Researcher: Which surface of the target does this minibinder cover? The target is a DUF3301 domain-containing protein from Thiotrichales.

Target sequence: MGIFIFIAGLLALAWFWQDSLKSRERAIRAAAIACREIGAQLLDQTVALKKIKFARAESGQVNLRRIYEFEFSLAGYERLQGRAYVLGQKLEQVQLDRAEGMVIDLKSHSHS

Starting binder: SFFDYVEELMEKYDPAEILRALSKVNIDFGIKNFGPNSPLVILAKPILSPMIATLEEQKRRAEEARAASAAEAQHN

Modeller: Its three helices cover the target's long, largely hydrophobic first helix and the neighbouring strands. All the structures and binding outcomes here are computed, not measured.

Researcher: What happens with Q58K, where the binder's third helix rests against target R24?

Modeller: Predicted binding is reduced, and the mutant has no reliable pose. Lysine may be repelled by the arginine's positive charge. The starting design remains the template, the best so far and the base for each mutant.

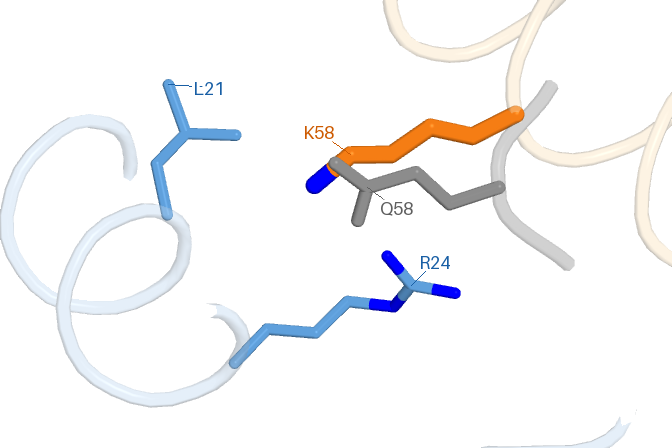
Q58K near target L21 and R24, with the old side chain gray, the new one orange and target residues blue. Only one of the repeated predictions is pictured each time, with dashes for its possible hydrogen bonds; only those that persist from model to model count as bonds in the text.

Researcher: And L22I, F29V and A62S together?

Modeller: Binder L22 touches target L13, F29 covers target G2, I5 and F6, and A62 meets target A48. The mutant has reduced predicted binding and an uncertain placement. Valine may cover too little surface, but no edit is isolated.

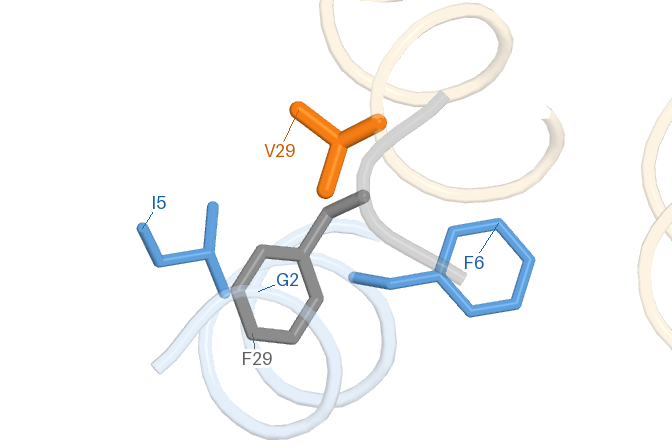
F29V beside target G2, I5 and F6.

Researcher: What about G30K, L40F and R61P?

Modeller: Binder L40 lies against target I3 and F6, while G30 and R61 graze target F6 and Q45, respectively. Predicted binding is greatly reduced, with no dependable pose. Proline could disrupt the third helix, though the other edits may contribute.

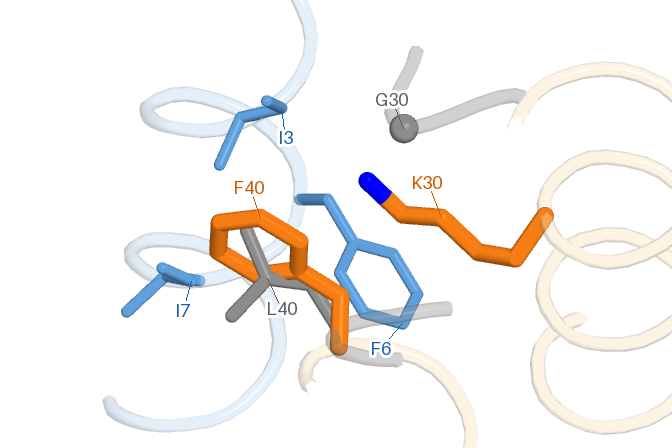
L40F and G30K near target I3, F6 and I7.

Researcher: Binder N26, in the second helix, sits against target F6 and G9. What does N26F do?

Modeller: It reduces predicted binding and leaves the pose unresolved. Glycine lets helices approach closely, so a ring may not fit opposite target G9.

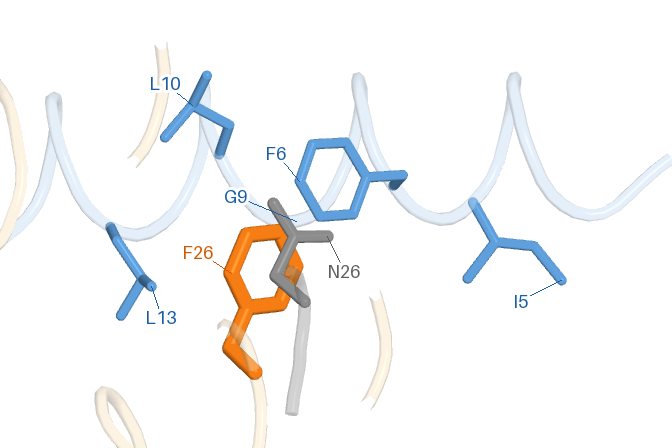
N26F with target F6, G9 and L13.

Researcher: And N26I, against those same residues?

Modeller: Predicted binding is again reduced, without a trustworthy pose. Isoleucine is smaller than phenylalanine, so losing asparagine's polar amide may matter as well as shape.

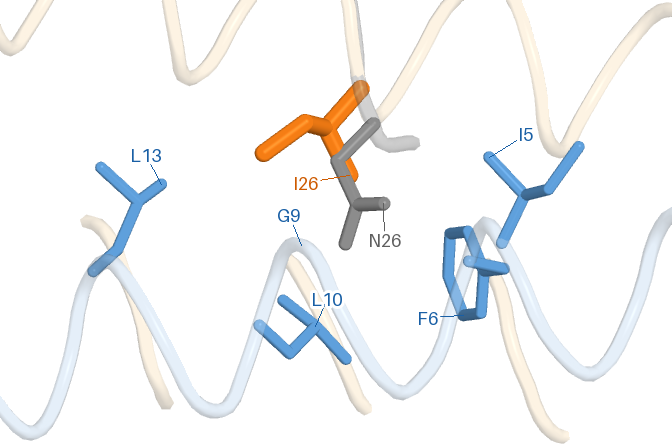
N26I with target F6, G9 and L13.

Researcher: How does N26Y fare there?

Modeller: It too gives reduced predicted binding and no clear placement. Tyrosine can form hydrogen bonds, but its hydroxyl probably lies too far out to replace the short amide.

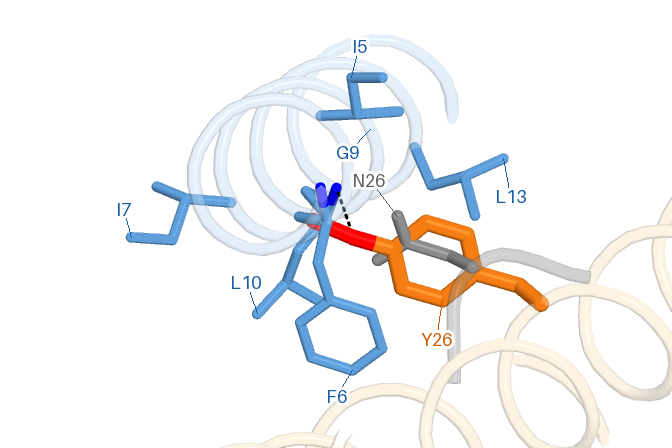
N26Y with target F6, G9 and L10.

Researcher: What of E11Q, L55Y and R66M?

Modeller: Binder E11 touches target K51, and L55 touches target W17. Binder R66 hydrogen-bonds to the backbone of target T46 and forms a salt bridge with target E71. Together the edits reduce predicted binding, and the pose is uncertain. Methionine cannot reproduce arginine's polar links, which is one possible cause.

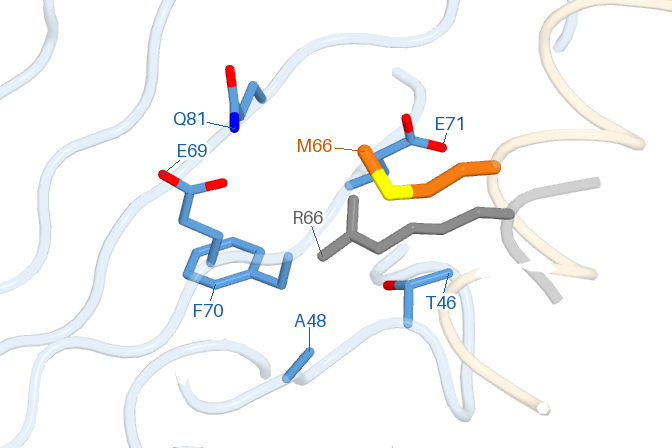
Binder R66M near target T46 and E71.

Researcher: Binder T54 leans on target W17. What follows from T54V?

Modeller: Predicted binding is essentially unchanged, so the edit is not kept. Valine only brushes target W17 and L21, suggesting that swapping a hydroxyl for a methyl buries little extra surface.

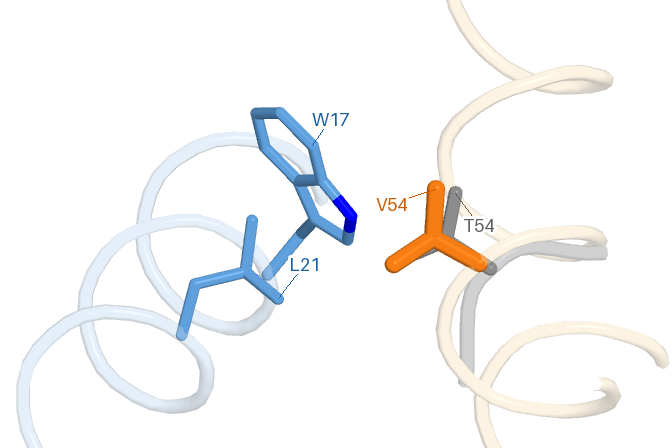
T54V beside target W17 and L21.

Researcher: And M10L, F29I and N76H?

Modeller: Binder M10, in the first helix, contacts target I52 and F54, F29 covers target G2, I5 and F6, and N76 has no steady partner. The mutant leaves predicted binding about unchanged. The leucine retains target I52, and the isoleucine retains target G2 and F6. Binder N33 gains target G2, while binder L40 loses target I3. These hydrophobic replacements seem adequate, but the template stays.

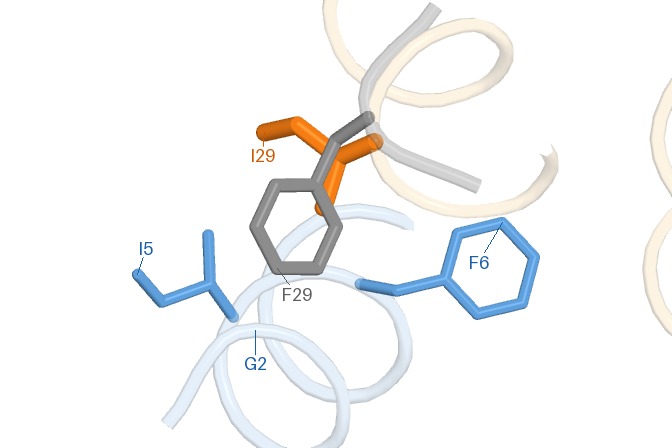
F29I beside target G2, I5 and F6.

Researcher: What do L40F, L55F and A70Y give?

Modeller: Binder L40 meets target I3 and F6, L55 meets target W17, and A70 makes no lasting contact. Predicted binding is roughly unchanged, and none is kept. F40 holds the same partners, F55 spreads over target F16, W17 and S20, and Y70 stays free. Wider contact evidently need not help. L40F is tolerated here, making it a less likely cause of the earlier large loss.

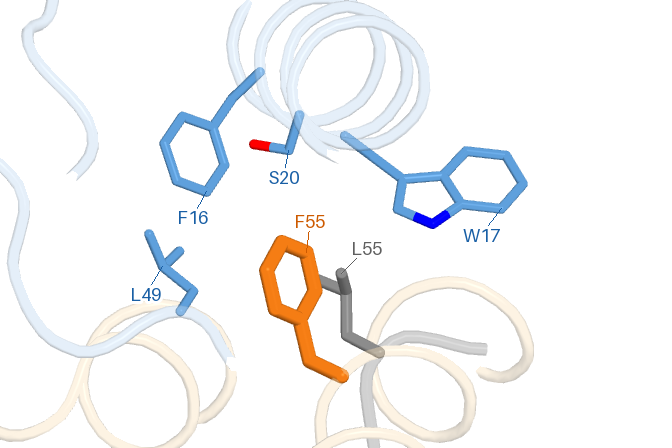
L55F with target F16, W17 and S20.

Researcher: Back opposite target F6 and G9, what about N26M?

Modeller: Predicted binding is reduced, with no settled pose. Even a flexible side chain fails to replace asparagine, suggesting that this spot favors something compact and polar.

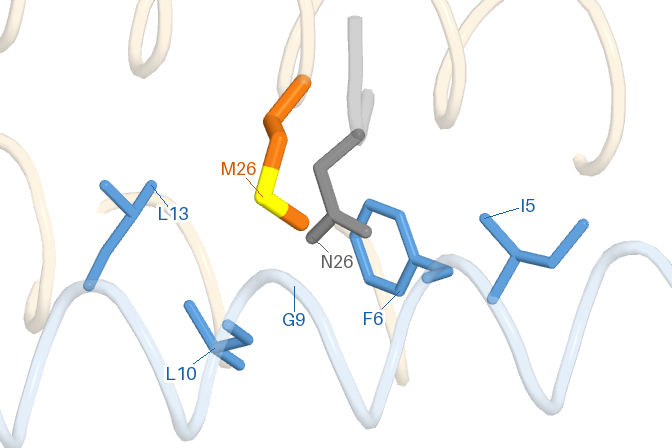
N26M with target F6, G9 and L13.

Researcher: And Q58Y, where the glutamine rests on target R24?

Modeller: Predicted binding is improved, and this mutant becomes the template. Tyrosine keeps target R24 and adds target L21. Its ring plausibly covers nonpolar surface without bringing the positive charge that lysine does.

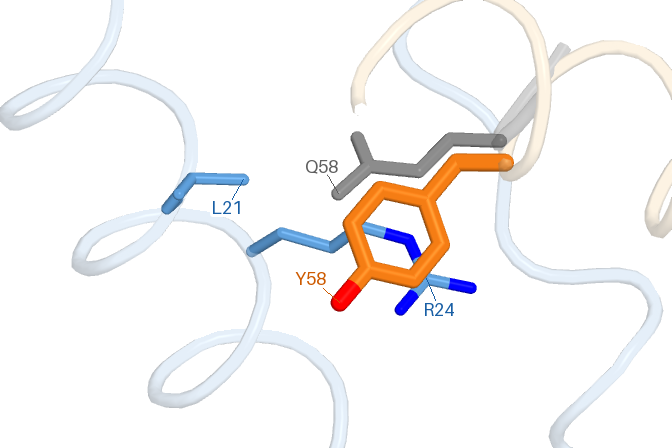
Q58Y beside target L21 and R24.

Researcher: Binder Y13, in the loop after the first helix, has no steady target contact. What does Y13G do?

Modeller: It improves predicted binding and joins Y58 in the template. Glycine lightly touches the target strand from L49 to I52. Binder M10 gains target L64 and binder R66 pairs with target E71, while binder E7 loses target F54 and binder L22 loses target L13. A smaller, more flexible loop residue may let the binder settle differently against the strand.

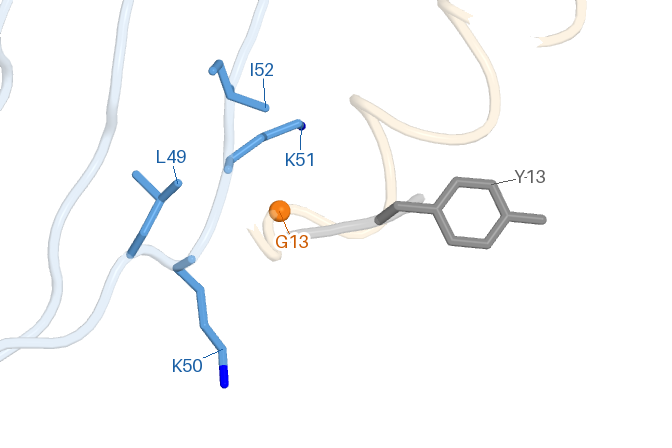
Y13G near target L49, K50, K51 and I52, with the old binder laid onto the new pose.

Researcher: What about P15E, T54D and Y58Q?

Modeller: In this template, binder P15 touches target F16 and L49, T54 touches target L21, and Y58 touches target L21 and R24. Predicted binding is greatly improved, and all three edits carry forward, returning position 58 to glutamine.

E15 keeps proline's partners, adds target I52, hydrogen-bonds to target S20 and forms a salt bridge with target R66. D54 hydrogen-bonds to target W17, which loses its bond to the backbone of binder M51. Q58 only skims target L21 and R24. Binder G13 also gains a backbone-to-backbone hydrogen bond with target K50. The carboxylates probably satisfy polar groups bordering the hydrophobic surface, although the credit cannot be divided among the edits.

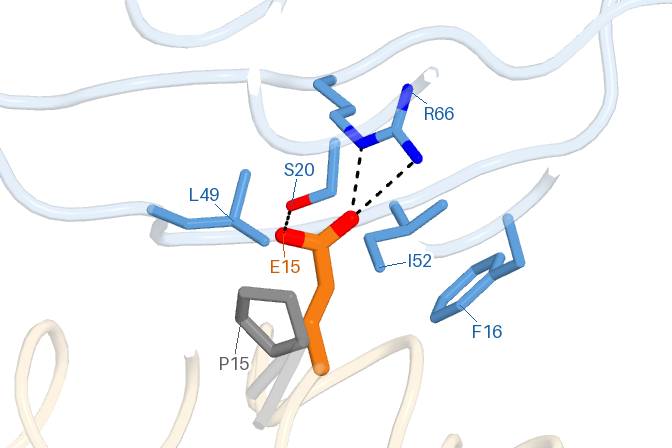
P15E among target F16, S20, L49, I52 and R66.

Researcher: How do E15P, R66K and A71E compare with that template?

Modeller: Binder E15 holds the network just described, binder R66 now only grazes target T46, A48, E69 and E71, and A71 has no stable partner. The result is greatly reduced predicted binding. Proline keeps just target F16 and L49, K66 touches target T46, and binder E71 stays free. The bond from binder G13 to target K50 disappears, as does a salt bridge from binder E11 to target K51. This supports a role for glutamate at 15 without isolating it.

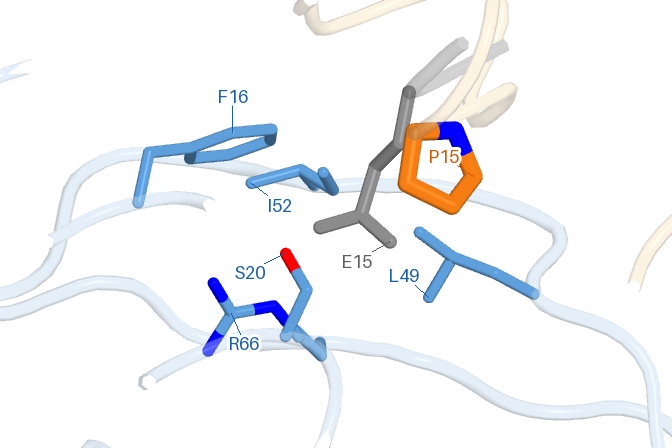
E15P among target F16, S20, L49, I52 and R66.

Researcher: And M10F?

Modeller: Binder M10 lies along target I52, K53 and F54, with its backbone hydrogen-bonded to that of I52. Predicted binding comes out about unchanged, so methionine stays. The ring reaches target F16, I52, F54 and L64, but the backbone bonds to target I52 and K50 are lost, along with the salt bridge to target K51. The added packing may merely offset those losses.

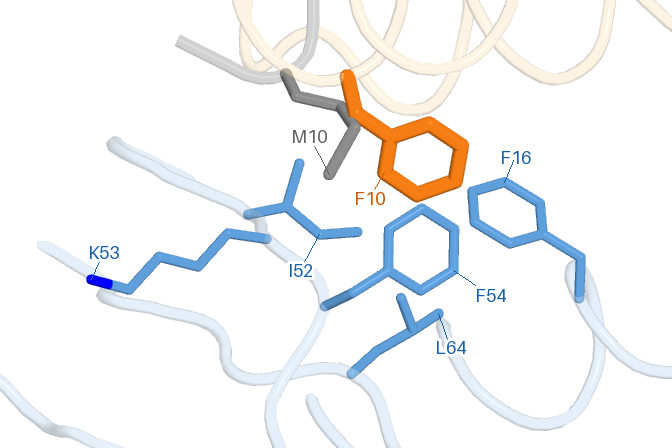
M10F with target F16, I52, F54 and L64.

Researcher: Binder I18, in the second helix, contacts target F16. What happens with I18Q?

Modeller: Predicted binding is greatly reduced. Glutamine still touches target F16, but burying an amide against that ring is probably costly. Binder M10 gains target L64 but loses target K53 and its backbone bond to target I52, and binder E11 no longer rests against target K51.

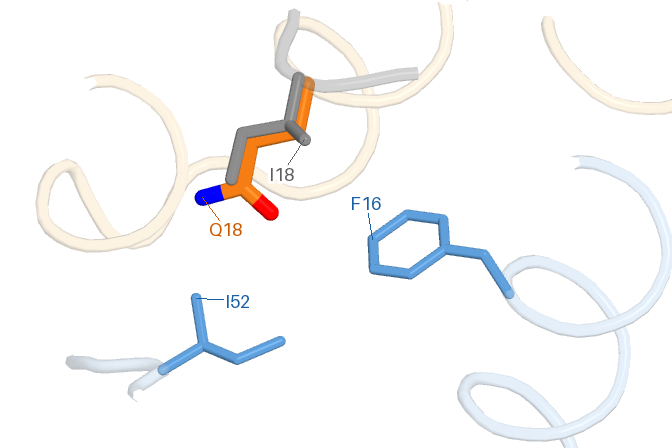
I18Q beside target F16 and I52.

Researcher: Which design is best overall?

Modeller: The template carrying Y13G, P15E and T54D, whose predicted binding is greatly improved over the start and whose interface is modelled with confidence.

Its sequence: SFFDYVEELMEKGDEAEILRALSKVNIDFGIKNFGPNSPLVILAKPILSPMIADLEEQKRRAEEARAASAAEAQHN

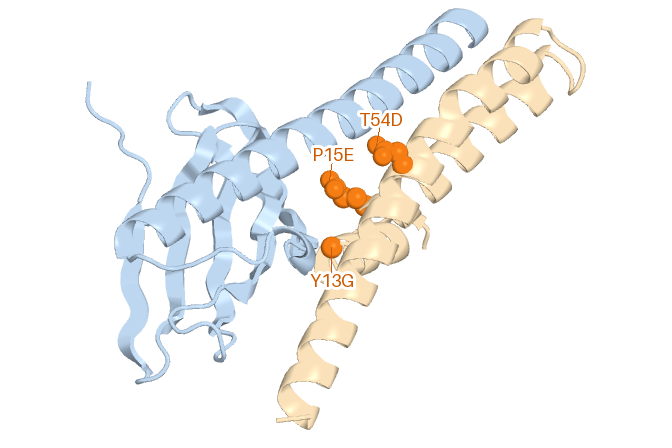
The whole final complex, with the target pale blue, the binder pale orange and side chains that differ from the start as orange spheres.

Researcher: So what does this target want from a binder?

Modeller: The predictions favor hydrophobic cover along the target's first helix. Binder F29, F34, L40 and A44 surround target F6, while binder I18, L19, L22, L48, M51 and L55 cover the stretch from target L10 to W17. Within that surface, they favor asparagine at binder 26, which in the final model hydrogen-bonds to the backbone of target F6.

At the edges, they favor glycine at binder 13, whose backbone joins that of M10 in bonding to the target strand, with binder E11 pairing with target K51. They also favor acidic side chains at binder 15, facing target S20 and R66, and at binder 54, facing target W17, though that evidence comes from combined edits.

They disfavor aromatic or hydrophobic replacements at binder 26, glutamine at 18, lysine at 58 and probably proline within the third helix. Larger rings at 10, 40 and 55 can be accommodated but show no predicted gain.